How does a protein grip a surface made mostly of polar side chains? On this ester cyclase from Pseudomonas aeruginosa, the site runs from a helix (Ile41, Ser44, Asn45) across strands (Ile97, Thr99, Glu117, Arg137) to loops (Asn46, Pro94, Asp95, Leu121). Its amides, hydroxyls and charges are already well served by water, so a binder must replace the hydrogen bonds it displaces while covering the scattered nonpolar patches.

The target: MRYNDRAKIATLILSLFIFTTGTVSAESKNKIENIVREFHINYSNNQVEKNGDLVANDIIVEVNGGSSNGSNGATIKGRQQFVNWLKQDKAIFPDSIITDHEVVVSGNKAAVRFTQEGTHLGPYPTTRGNLPPTGRRVVIQATEFFTFNDEGKLIHLETLTNDLGAITQLTKK

The starting nanobody: EVQLVESGGGVVQPGGSLRLSCVASRIIDELGTVAWYRQTPGNQRDWLATILSDGSKFYADSVKGRFTVSRDNAKNTVYLQMNSLRPEDTALYYCRDNNGAYWGQGTLVTVSS

Residues are numbered sequentially along each chain, not by an antibody scheme. All structures and outcomes here come from prediction, and no affinity has been measured. Each step makes substitutions in the parent, the best design so far.

Step 1 is L52I in CDR2, and computed binding goes up. Leu52 rests against the target's Asn46, whereas Ile52, branched closer to the backbone, meets Asn45 and Asp95. The binder's Ser53 also settles against Asn45, while its Asn98 and Asn99 give up some hydrogen bonds to the helix. A better seat for CDR2 seems to outweigh that loss, and Ile52 is kept.

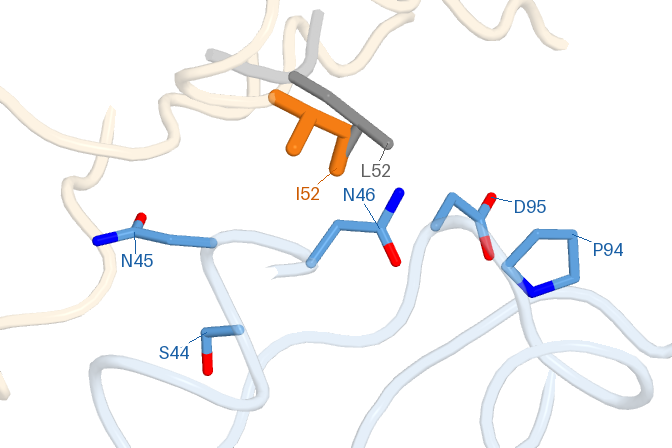
L52I beside the target's Asn45, Asn46 and Asp95, with the old side chain gray, the new one orange and target residues blue. The close-ups each come from a single predicted structure, whose polar contacts are dashed; the text counts only contacts that most of the models share.

Step 2 pairs F58Y in CDR2 with N98S in CDR3. Computed binding goes up again. Tyr58 covers the target's Pro94, Asp95 and Leu121 just as phenylalanine does. The smaller Ser98 keeps the hydrogen bond to the target's Asn45 but no longer leans on Ser44. These contacts don't explain the gain or say which substitution earns it. Both join the parent.

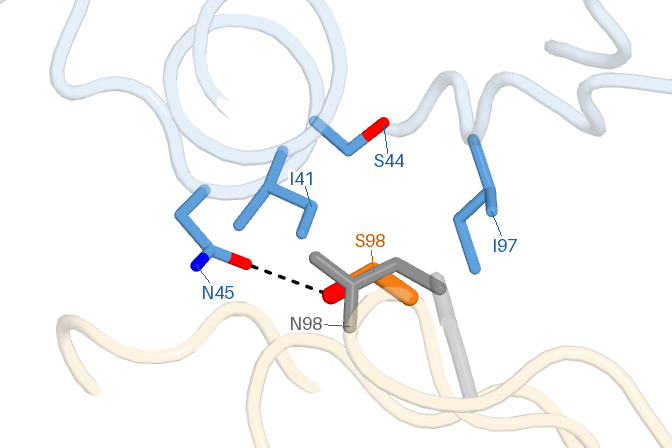
N98S with the target's Ile41, Ser44, Asn45 and Ile97.

With I52T and S98D in step 3, computed binding goes down sharply, and the complex cannot be placed reliably. In the parent, Ile52 lies against the target's Asn45, Asn46 and Asp95, and Ser98 bonds to Asn45. Threonine offers less nonpolar surface, and aspartate may bury a charge without a partner. Either could be responsible.

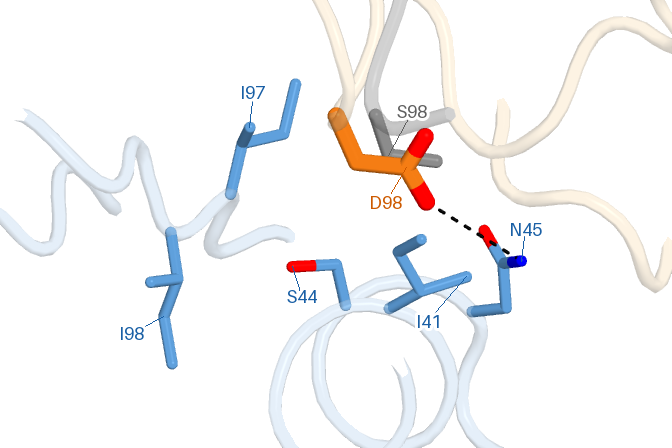
S98D near the target's Ser44, Asn45 and Ile97.

Step 4 combines D29L and G32Y in CDR1, S53P in CDR2 and N99R in CDR3, and computed binding goes up. Tyr32 reaches the target's Ile41, where glycine only grazes Asn45. Arg99 also lies against Ile41, in place of asparagine's hydrogen bond to Asn45. Pro53 stays against Asn45 without serine's bond to its backbone. The binder's Leu31 gains a backbone hydrogen bond to Asn45, Ile52 eases away from it, and position 29 makes no lasting contact before or after. Covering the nonpolar Ile41 is a plausible source of the gain, though no substitution is tested alone. All four carry forward.

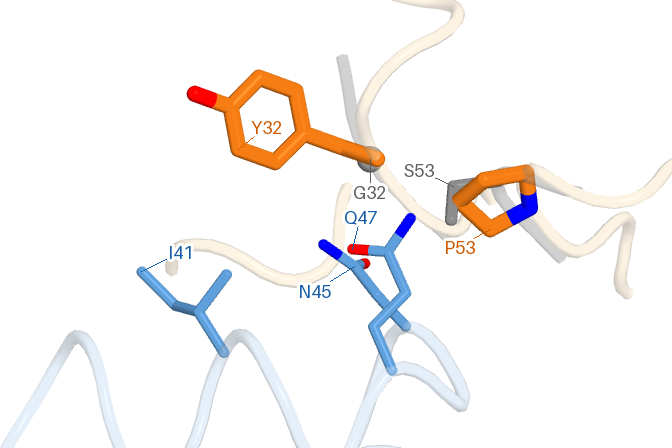
S53P and G32Y around the target's Ile41, Asn45 and Gln47.

Step 5 tries P53W and R96M. Computed binding goes down steeply, with no trustworthy pose. Tryptophan may be too bulky for proline's place against the target's Asn45, and methionine cannot reproduce the hydrogen bond from Arg96, in CDR3, to the target's Thr99.

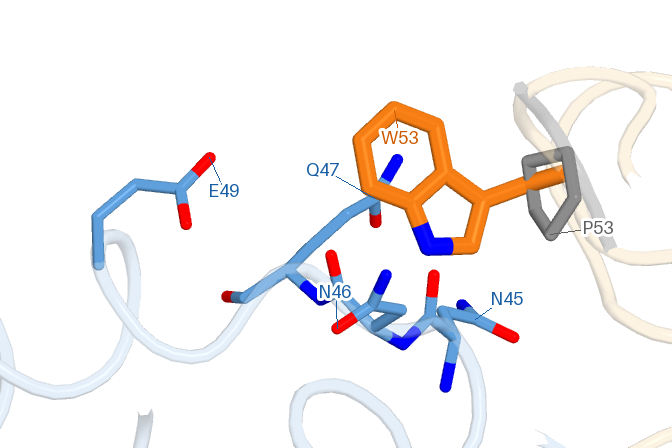
P53W laid onto the parent's pose, near the target's Asn45, Asn46 and Gln47.

After P53N and Y58S in step 6, computed binding goes down a long way. Asn53 adds a hydrogen bond to the backbone of the target's Asn45, and Ser58 adds one to Asp95. The binder's Ile52 also meets Asp95, and its Arg96 forms a salt bridge with Glu117. But serine cannot span the target's Pro94 and Leu121 as tyrosine does. The new polar contacts apparently fail to repay the loss of that cover, of proline's rigidity, or of both.

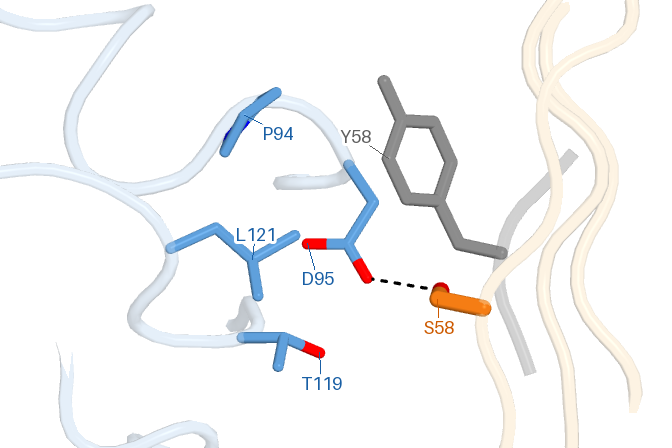
Y58S with the target's Pro94, Asp95 and Leu121.

Step 7 brings T33L, A35W, I52N and P53L, and computed binding goes down heavily, leaving the binder's placement uncertain. The parent's Thr33, in CDR1, bonds to the backbone of the target's Ser44, sits against Ile97 and uses its own backbone to bond to Asn45. Leucine lacks its hydroxyl. Tryptophan may crowd the spot where Ala35 skims the target's Ile97, while the other substitutions alter the CDR2 surface facing Asn45. The blame cannot be divided.

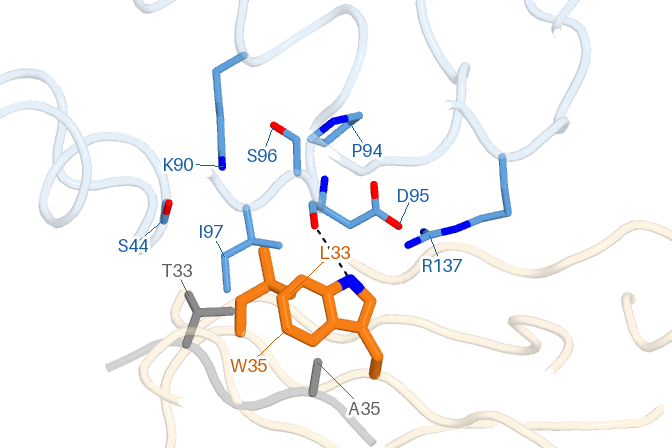
T33L and A35W among the target's Ser44, Asp95, Ile97 and Arg137.

Step 8 is T33K alone. Computed binding goes down drastically, again without a dependable pose. Threonine offers a hydroxyl and a methyl group on a very short side chain, a good match for the target's Ser44 backbone and neighboring Ile97. A long, charged lysine probably cannot fit there, and leucine's extra bulk in step 7 may pose a similar problem.

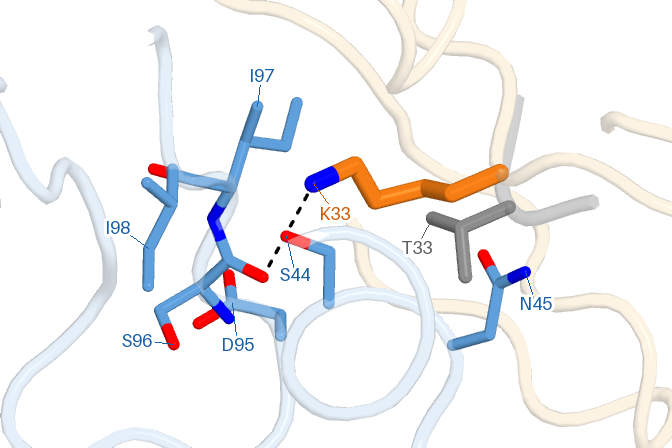
T33K beside the target's Ser44, Asn45 and Ile97.

For S98Q with R99K in step 9, computed binding goes down by a wide margin. Gln98 lies against the target's Ile41 and Ser44 but loses serine's hydrogen bond to Asn45. Lys99 keeps arginine's charge yet has no stable contact, suggesting that charge alone does not hold this position against Ile41. The binder's Ile52 returns to Asn45, evidently without making up the difference.

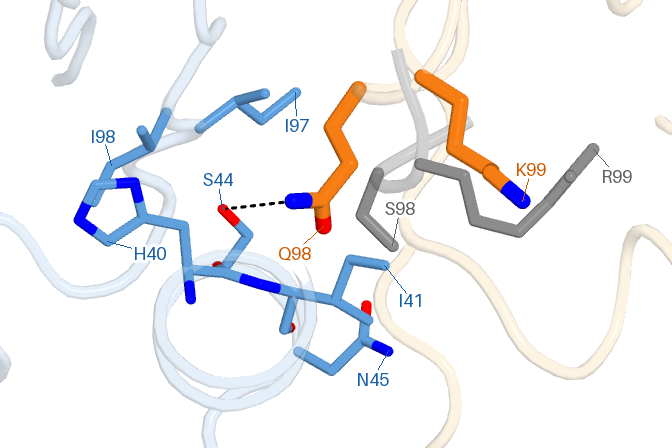
S98Q and R99K facing the target's Ile41, Ser44 and Asn45.

Step 10 makes only Y58K, and computed binding goes down markedly. Lysine might seem a natural partner for the target's Asp95, but it forms no salt bridge. It touches Asp95 and Leu121 and leaves Pro94, and the binder's framework Tyr37 loses its hydrogen bond to Glu117. As with serine in step 6, the likely lesson is that this patch suits a broad ring.

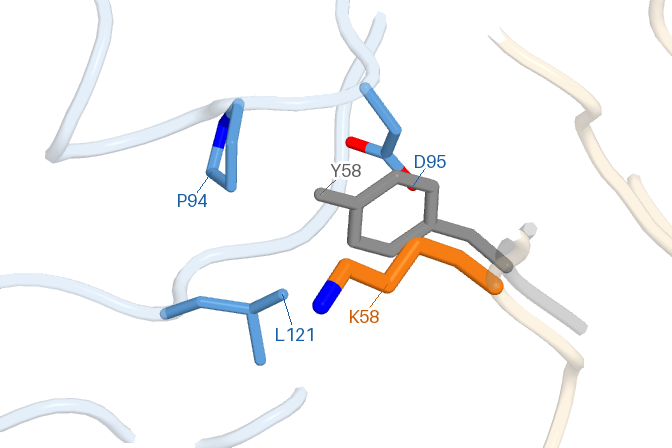
Y58K with the target's Pro94, Asp95 and Leu121.

R96G and S98V make up step 11. Computed binding goes down severely, and no pose is convincing. Neither replacement has a polar side chain, so the parent's hydrogen bonds from these positions to the target's Thr99 and Asn45 cannot form. Glycine may also loosen CDR3.

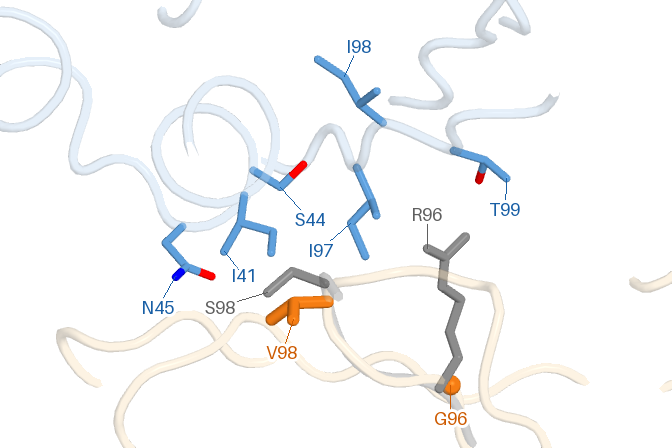
S98V and R96G laid onto the parent's pose, near the target's Asn45, Ile97 and Thr99.

In step 12, L31W leaves computed binding about level. Both residues bond to the target's Asn45 through their backbone, which probably explains why a much larger side chain matters so little. The parent keeps Leu31.

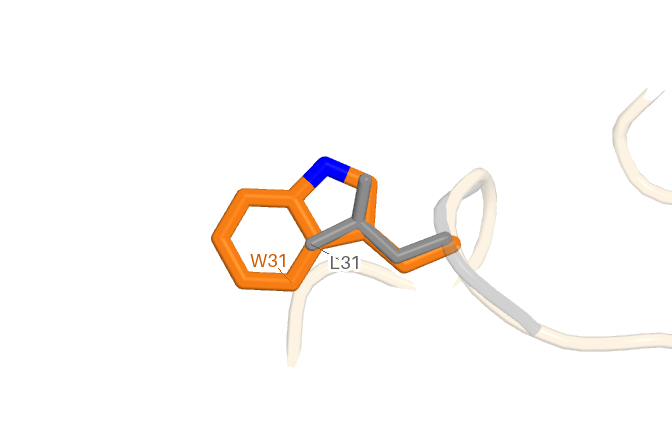
L31W, with no target residue close enough to be drawn.

Step 13 applies Y32L, P53Q, Y58R and S98H together, and computed binding goes down greatly, with no reliable arrangement of the complex. The binder loses the rings that cover the target's Ile41 and its Pro94 patch, along with the compact residues beside Asn45. Any of these losses could contribute.

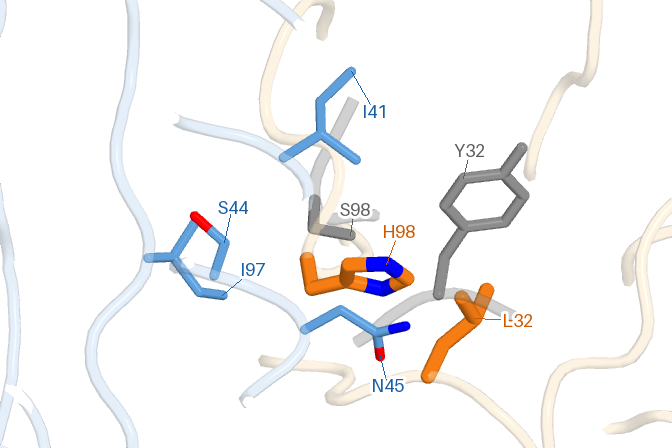
S98H and Y32L near the target's Ile41, Ser44 and Asn45.

Step 14 makes T50S and D54T in CDR2. Computed binding goes down substantially. Ser50 stays against the target's Asp95, as threonine does, and adds a hydrogen bond. Thr54 gives up only a faint touch on Asn46, while the binder's Ile52 and Ser98 gain contact with Asp95 and Ile97, respectively. The contacts do not account for so large a drop.

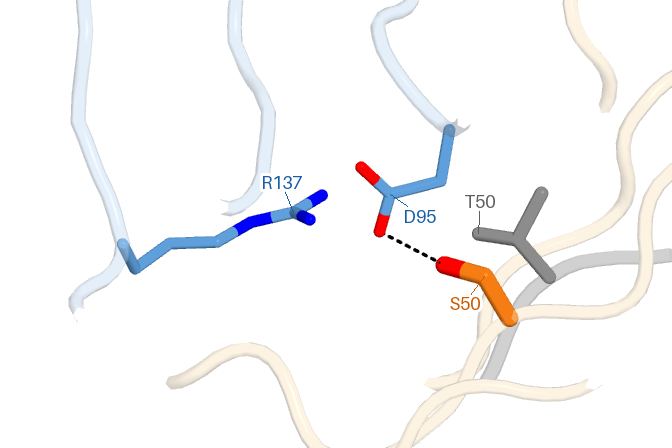
T50S with the target's Asp95 and Arg137.

With I28T, I52A, S98A and R99N in step 15, computed binding goes down a great deal. Position 28, in CDR1, has no lasting contact either way, and Asn99 still meets the target's Ile41. Ala98 cannot bond to Asn45, and Ala52 only brushes Asn46, where isoleucine lightly touches both helix and loops. The binder's Thr50 also leaves Asp95, and Tyr58 leaves Leu121, so the smaller side chains may unsettle their neighbors.

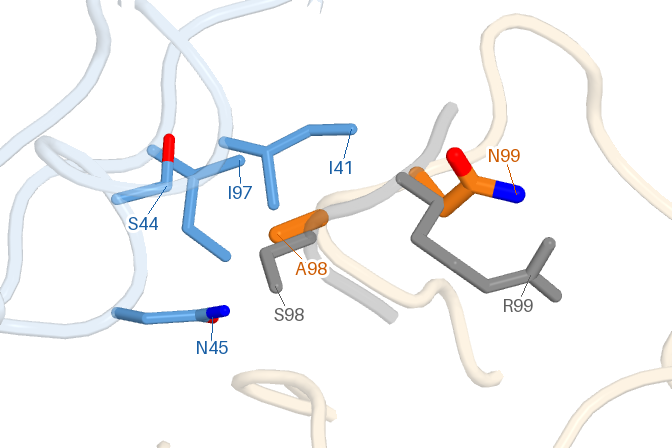
S98A and R99N beside the target's Ile41, Ser44 and Asn45.

The best design overall is the one from step 4, carrying D29L, G32Y, L52I, S53P, F58Y, N98S and N99R. Its computed binding is far above the starting nanobody's, and its interface is predicted with confidence.

Its sequence: EVQLVESGGGVVQPGGSLRLSCVASRIILELYTVAWYRQTPGNQRDWLATIIPDGSKYYADSVKGRFTVSRDNAKNTVYLQMNSLRPEDTALYYCRDSRGAYWGQGTLVTVSS

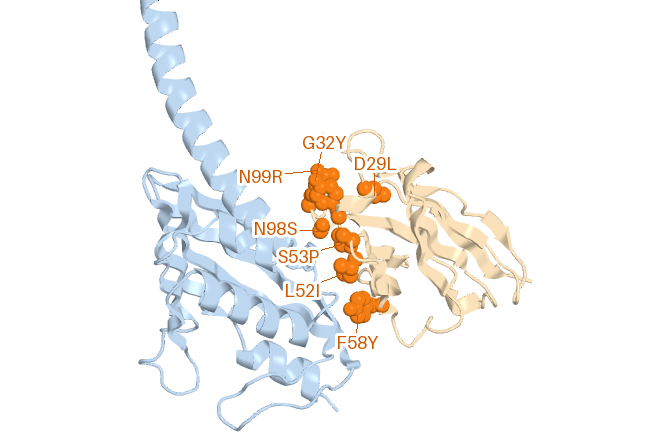
The final complex, with the target pale blue, the binder pale orange and side chains that differ from the start as orange spheres.

The predictions favor compact binder residues around the target's Ser44 and Asn45, with broader side chains over the nonpolar patches. The clearest single-substitution evidence supports threonine at binder position 33, isoleucine over leucine at 52, and an aromatic ring at 58 across the target's Pro94, Asp95 and Leu121. Grouped substitutions support, less directly, the binder's Tyr32 and Arg99 over Ile41, Pro53 and Ser98 at Asn45, Thr50 at Asp95 and Arg96 reaching Thr99. Framework Tyr37 and Trp47 meet the target's Glu117 and Arg137 but are untested, and position 31 accepts leucine or tryptophan. The models argue against lysine at 33 or 58, against crowding the helix, and against trading well-fitted packing for extra hydrogen bonds.